A minibinder for a Streptomyces SgcJ/EcaC family oxidoreductase

The target is an SgcJ/EcaC family oxidoreductase from an unclassified Streptomyces.

Target sequence: MDIDNEERNAAVKAIAEVVATVERTQRAKDAEGFLALFHPDAIWTTAHGKVLIGFEEIAAFTRTVLPNASWDGRVTYEVAHTAFLRPDVAAVKVRQVYAPAEGAGSEGAPLYVMTRQGDGRWLLTACQNTEVRGG

Starting binder sequence: SRWVYLSADADRPVRVRFDGHDFVFERTPSRRLTVYRVEDDGELVRIGSRPVDVRDLAVRLLTSDEPPYLFELRDAAGRTLPFVAAPPEYFLV

Folding the sequences together gives this model.
């Protein structure tokens, strides 16, 4: 049942590429490219506490908000840690930094549960964002 | 909601009340529109910014009791487009 080293290295790389695609599509405000990363049964709770259950809710929200979003800063997403719960299920801790063009930014510490599909793609299956606060 | 003209002059931000909320719109002379929400304590929280390439611009709030705020922009040619403003945590996964 354990993932071997070659399979693990390939999965870590594929997961990092999905997270890089999250970054690229969020920066580009690309709703369809972003939505393609989600499992049909995915769930997502934003750092503000908005709860989105299933692909239909995630898609409706994303299509309304992302293409017309008015942020002017730069968001970065970096994988901080990947833990394989099963060979095809990973818990992925991400460091998310938003740096606006002017003024103070923000930091998030989202957790993704990602699952490998029958065709080998890794999809976002649960996303829980959390704002990092001082102190 | 009424249309409000937004000056291209960077030294004249426009404070506007829409639907019980105060906003400040700030334009640079050449290139950007920034919107802030005014909090109860008077603090300005930046909730959006976008490039603009026209001198004459107006804004109105379409509807929202809560973020995201759906603004509409209009230029001198009568072209309109939505402008969705919310703190980044509404958009970031």
């Amino acid at each position: 049942m354990d993932i071997d080293n070659e399979e693990r290295n390939a999965a870590v790389k594929a997961i990092a590429e999905v997270v890089a695609t999250v970054e690229r599509t969020q920066r580009a405000k690309d709703a369809e490219g972003f939505l393609a990363l989600f499992h049909p049964d995915a769930i997502w709770t934003t750092a503000h506490g908005k709860v989105l259950i299933g692909f239909e809710e995630i898609a409706a929200f994303t299509r309304t908000v992302l293409p017309n979003a008015s942020w002017d800063g730069r968001v970065t997403y970096e994988v901080a840690h990947t833990a394989f719960l099963r060979p095809d299920v990973a818990a992925v801790k991400v460091r998310q930094v938003y740096a606006p063009a002017e003024g103070a930014g923000s930091e998030g510490a989202p957790l993704y549960v990602m699952t490998r599909q029958g065709d080998g793609r890794w999809l976002l299956t649960a996303c829980q964002n959390t704002e990092v606060r001082g102190g | 909601s009424r249309w409000v003209y937004l000056s291209a002059d960077a030294d004249r931000p426009v404070r506007v009340r829409f639907d019980g909320h105060d906003f400040v719109f700030e334009r640079t002379p050449s290139r950007r529109l920034t919107v802030y929400r005014v909090e109860d304590d008077g603090e300005l929280v930046r909730i959006g910014s976008r490039p603009v390439d026209v001198r004459d611009l107006a804004v109105r709030l379409l509807t929202s009791d809560e973020p995201p705020y759906l603004f509409e922009l209009r230029d001198a040619a009568g072209r309109t487009l939505p402008f969705v403003a919310a703190p980044p945590e509404y958009f970031l996964v």

Every structure and every judgment about binding here is a computed prediction, not a measurement.

1. The first design makes the changes F83M/E89K in the binder. Strand residue F83 rests on the target's S70, and loop residue E89 lies against its H48. The calculation favors the pair, and this becomes the working design. M83 keeps the S70 contact, while K89 packs on the target's A47, makes a backbone hydrogen bond with it and forms a salt bridge with its E131. Reversing the charge near that acidic residue probably helps, though the changes are not tested separately.

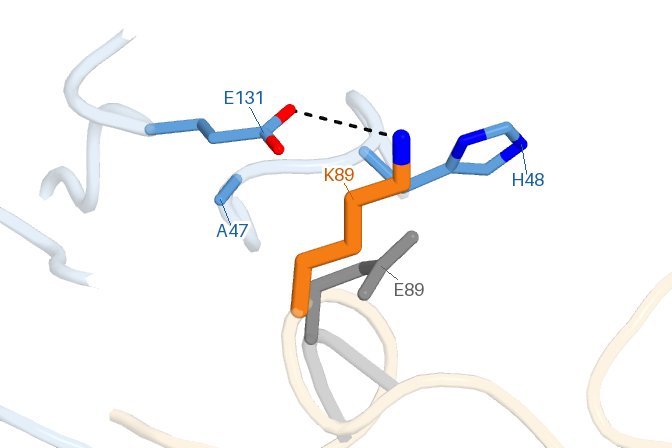
E89K beside target residues A47, H48 and E131, with the old side chain in gray, the new one in orange and the target's residues in blue. Throughout, dashed lines are the polar contacts of just the one model drawn; the text counts only contacts that most of the models share.

2. L92R/V93I alters the binder's last two residues. L92 packs on the target's V75, Q96 and Y98, and V93 sits in a largely aromatic pocket formed by F34, W44, Y77, Y112 and C127. This design is disfavored. R92 hydrogen-bonds to the target's Q96 and S106, and I93 reaches its F38, but binder residues K89 and Y90 lose their hydrogen bonds to the target's A47 and H48. The bulkier tail may displace the loop before it.

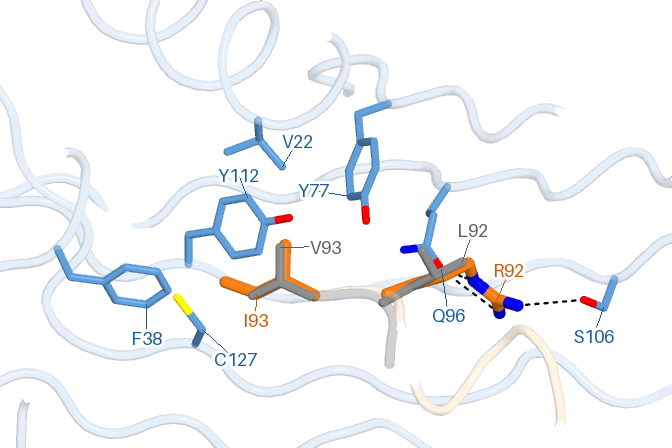
L92R and V93I with target residues V22, F38, Y77, Q96, S106, Y112 and C127.

3. A86G/L92G puts glycines in the binder's terminal loop. A86 has no lasting target contact, while L92 lies on the target's V75, Q96 and Y98 and bonds to N129 through its backbone. The calculation favors this design, and both changes carry forward. The glycines only graze the target and some hydrogen bonds disappear, but the binder's E66 gains a salt bridge with the target's K50, and E66 and P67 settle against its H48. Glycine's small size and backbone freedom may let the whole binder seat better.

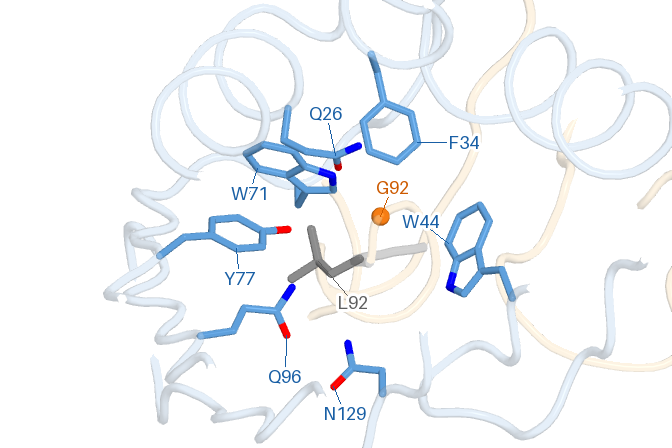
L92G among target residues Q26, F34, W44, W71, Y77, Q96 and N129.

4. Next comes M83Q/F91M. The binder's M83 touches the target's S70, and F91 fills a hydrophobic patch made of V65, L66, A69 and W71. The result is strongly disfavored. Q83 shifts to hydrogen-bond with the target's N68, while M91 keeps V65 and A69 but leaves L66 and W71. A flexible methionine seems a poor substitute for a broad aromatic ring here, although Q83 may share the blame.

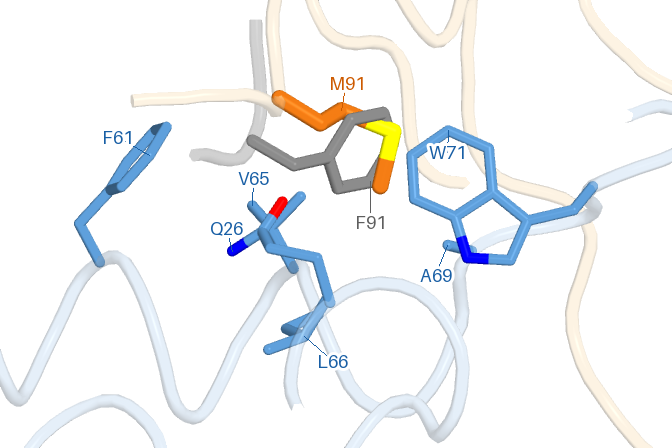
F91M with target residues Q26, F61, V65, L66, A69 and W71.

5. In P88A/V93I, the proline being replaced packs on the target's W71, V75 and Y98, and the valine occupies the aromatic pocket. The calculation disfavors this by a wide margin. A88 retains only Y98, and I93 trades the target's V22 for Y77. The salt bridge from binder E66 to target K50 also breaks. Losing proline's packing and stiffness is a plausible cause, as is extra bulk in the pocket.

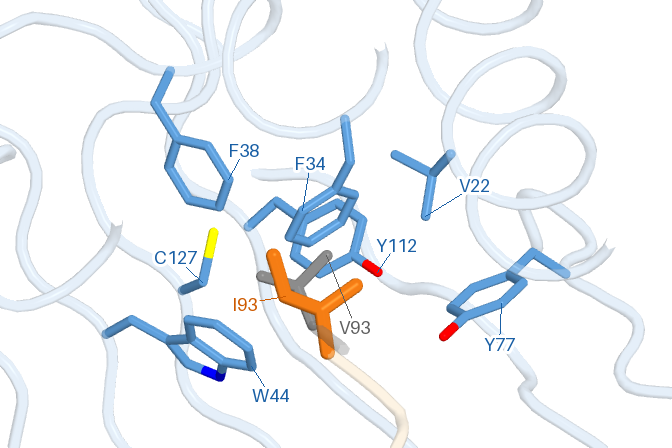
V93I with target residues V22, F34, F38, W44, Y77, Y112 and C127.

6. L70P/F91L changes a binder strand residue that rests on the target's T64, along with the ring that covers its V65, L66, A69 and W71. This design is heavily disfavored, and no reliable complex is predicted, so there are no new contacts to read. Proline lacks a backbone NH and could disrupt the strand, while leucine offers less surface than phenylalanine.

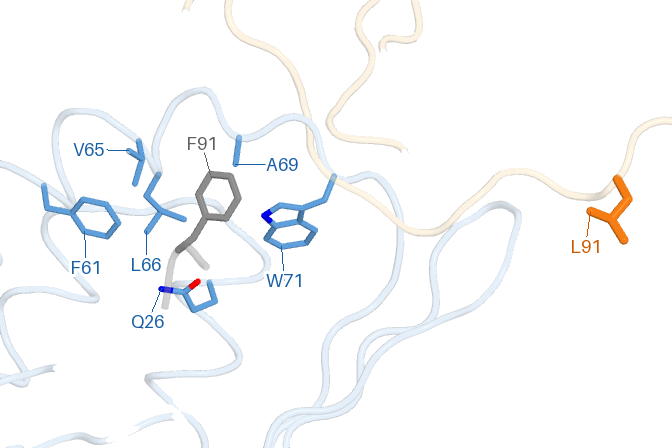
F91L laid onto the working design's pose, with target residues Q26, F61, V65, L66, A69 and W71.

7. T63N/V93P pairs a binder loop residue that has no steady target contact with the terminal valine, which packs in the aromatic pocket and makes backbone hydrogen bonds to the target's Y112 and N129. Favored by the calculation, this becomes the working design. N63 also stays clear of the target. P93 packs on the target's V22, F34, W44, Y112 and C127 and keeps the Y112 bond, but gives up F38 and N129. The contacts alone do not explain the gain; a compact, rigid ring may suit the pocket, and an indirect effect of N63 cannot be excluded.

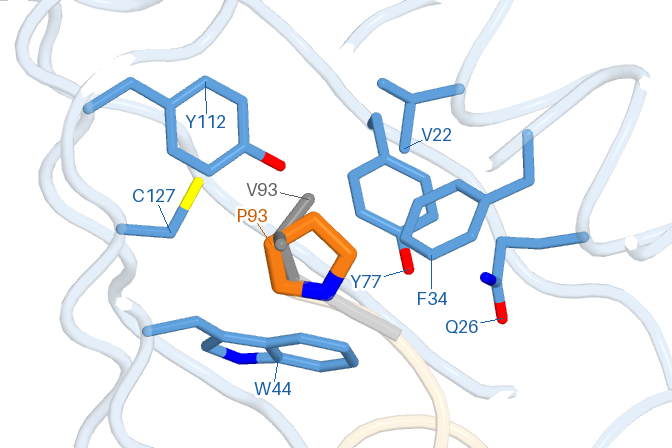
V93P with target residues V22, Q26, F34, W44, Y77, Y112 and C127.

8. P68Q/G92L replaces a binder loop proline that packs on the target's F61 and V65, and restores leucine where glycine only brushes the surface. The pair is strongly disfavored. Q68 barely reaches its former partners, and the binder's nearby L70 leaves the target's T64. L92 does pack on the target's W71, V75 and Q96, so added contact at this position is not enough. The polar glutamine probably suits the hydrophobic helix face poorly, and leucine may restrict the tail.

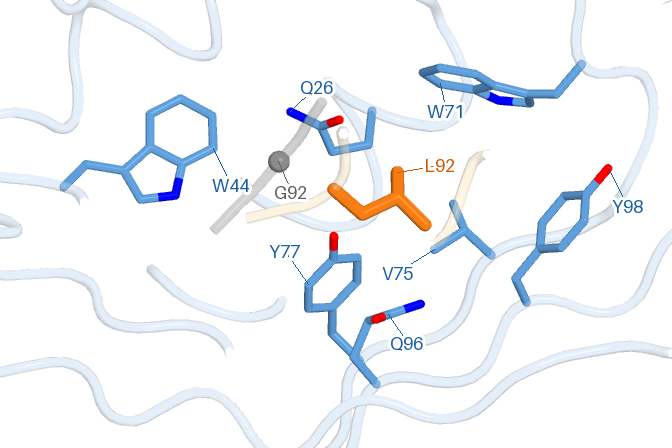
G92L with target residues Q26, W44, W71, V75, Y77, Q96 and Y98.

9. P88W/K89Q changes two neighbors in the binder's terminal loop. P88 lies on the target's W71, V75 and Y98, while K89 bonds to the backbones of A47 and E107 and pairs with E131. The calculation comes out firmly against it. W88 extends to the target's Y77 and Q96, but Q89 loses the salt bridge and both backbone links, hydrogen-bonding to S106 instead. The larger ring apparently cannot make up for the lost charge, and may itself distort the loop.

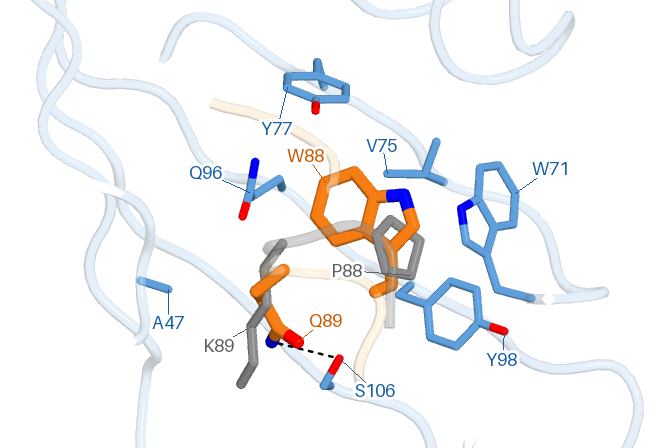
P88W and K89Q with target residues A47, W71, V75, Y77, Q96, Y98 and S106.

10. P82A/P93I replaces two binder prolines, one on the target's N68 and the other in its aromatic pocket. This design is sharply disfavored. A82 still touches N68, and I93 adds the target's F38 and Y77 while leaving V22. Farther away, the binder's E66, P67 and P68 lose contacts with the target's K50, H48 and F61, respectively. A larger terminal residue, or a looser strand, may shift the binder off that second patch.

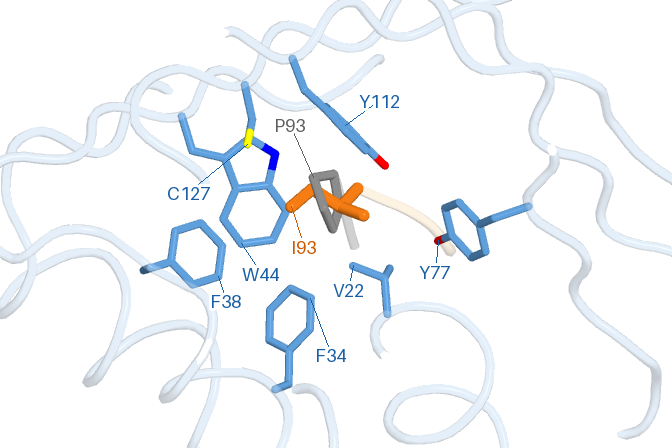
P93I with target residues V22, F34, F38, W44, Y77, Y112 and C127.

11. In R32F/P93R, the binder's R32 only skims the target's D72, whereas P93 is enclosed by V22, F34, W44, Y112 and C127. The calculation strongly disfavors the design and finds no dependable binding arrangement. A long, charged arginine would be costly to bury in this hydrophobic pocket, which makes it the likelier cause.

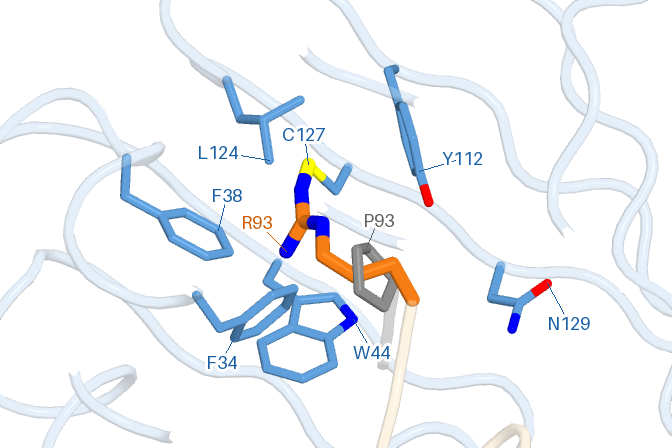
P93R with target residues F34, F38, W44, Y112, L124, C127 and N129.

12. G86A/K89F changes a binder glycine that grazes the target's W71 and the lysine that pairs with its E131. Together they are heavily disfavored. A86 makes no lasting contact. F89 packs widely, on the target's A47, Q96, Y98 and S106 to G108, but has none of the lysine's polar bonds. As with glutamine, this suggests that the site prefers a positive charge, though alanine may also limit the loop's shape.

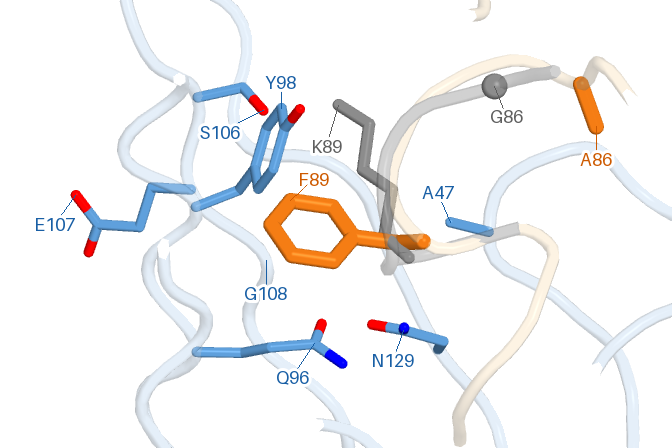
G86A and K89F with target residues A47, Q96, Y98, S106, E107, G108 and N129.

13. The next design is V84F/Y90F. The binder's V84 packs on the target's V65 and N68 and makes backbone hydrogen bonds with N68 and S70, while Y90 lies on A47 and H48 and hydrogen-bonds to E131. It is disfavored by a large margin. F84 merely rests on S70, without the backbone pairing, and F90 keeps its packing but has no hydroxyl for E131. The bulky ring at 84 probably pushes the two backbones apart.

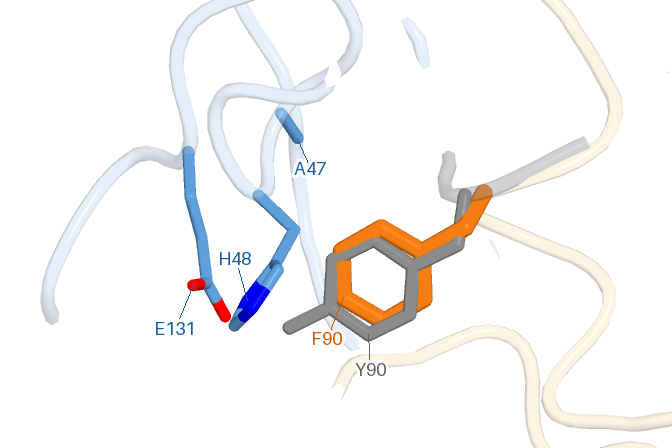
Y90F with target residues A47, H48 and E131.

14. R32L/P93L replaces the binder arginine at the edge of the target's D72 and the proline in the pocket. The calculation strongly disfavors these changes. L32 has no steady contact, while L93 reaches farther in, to the target's F38 and L124. The binder's P88 and K89 lose their packing on the target's V75 and A47, so filling the pocket more deeply may pull the loop out of place.

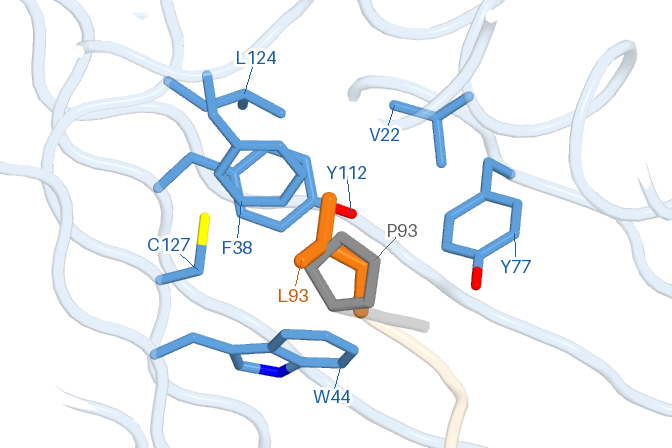
P93L with target residues V22, F38, W44, Y77, Y112, L124 and C127.

15. E66S/G86P alters the binder glutamate that pairs with the target's K50 and the glycine beside its W71. The outcome is strongly unfavorable, with no trustworthy complex predicted. Serine cannot form the salt bridge, and proline forbids many backbone angles open to glycine. Either could be responsible.

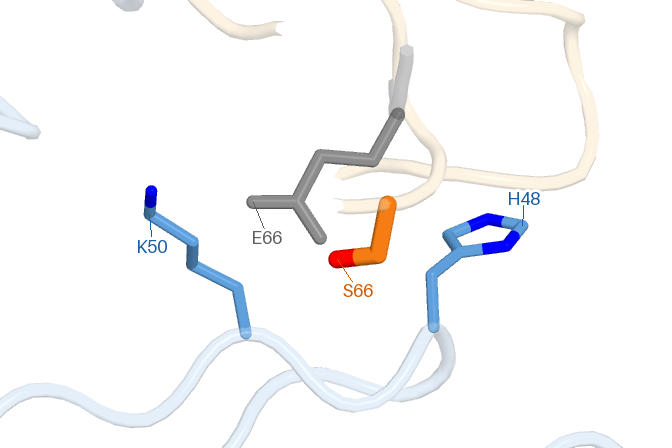
E66S with target residues H48 and K50.

16. G92D/P93V changes the binder's lightly touching glycine and returns its pocket residue from proline to valine. The calculation disfavors this design by a wide margin. D92 hydrogen-bonds to the target's Q96, and V93 contacts its Y77 in place of V22, while the binder's P67 and P82 come away from the target's H48 and N68. An acidic side chain at the pocket's mouth may be costly to shield from water, and the tail also loses proline's rigidity.

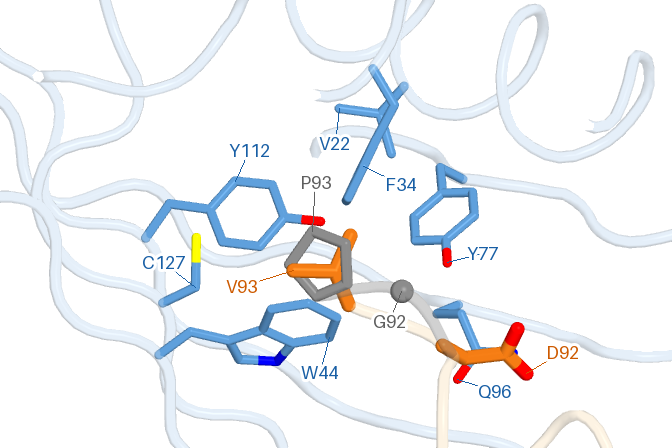
G92D and P93V with target residues V22, F34, W44, Y77, Q96, Y112 and C127.

The best design overall is design 7, which carries T63N/F83M/A86G/E89K/L92G/V93P. The calculation favors it strongly over the start and predicts its interface with confidence.

Final binder sequence: SRWVYLSADADRPVRVRFDGHDFVFERTPSRRLTVYRVEDDGELVRIGSRPVDVRDLAVRLLNSDEPPYLFELRDAAGRTLPMVAGPPKYFGP

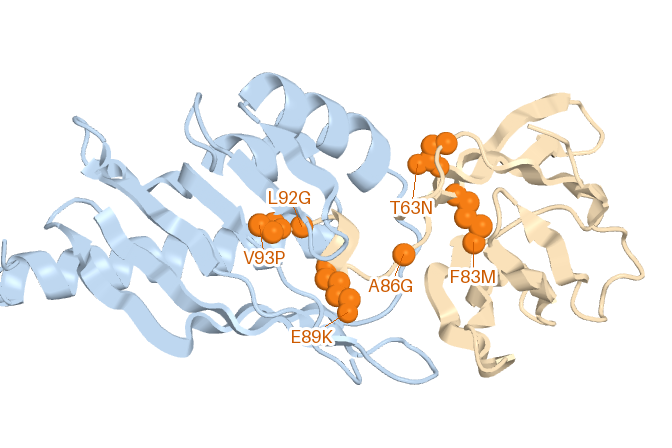
The whole final complex, with the target in pale blue, the binder in pale orange and side chains that differ from the start as orange spheres.

The predictions favor a binder whose terminal loop fits closely into this target, although changes made in pairs leave each residue's share uncertain. They favor a compact proline at binder position 93 for the pocket around the target's F34, W44 and Y112, and glycines at 86 and 92. The loop also appears to need proline at 88 against the target's W71, V75 and Y98, and phenylalanine at 91 against its V65, L66, A69 and W71. Lysine at 89 and tyrosine at 90 supply a positive charge and a hydroxyl for the target's E131.

Outside that loop, the favored design has a small branched V84 whose backbone pairs with the target's N68 and S70, with P82 and M83 packing alongside. The binder's S49 also pairs with the backbone of S70, its nonpolar P68 and L70 lie on the target's F61 to V65 helix face, and its R46 and E66 form salt bridges with the target's D72 and K50.

The predictions argue against larger or charged residues at 92 and 93, bulk at 84, loss of the charge at 89 or the ring at 91, and new prolines at 70 or 86. Above all, they discourage gaining contacts at one position while loosening the rest of the interface.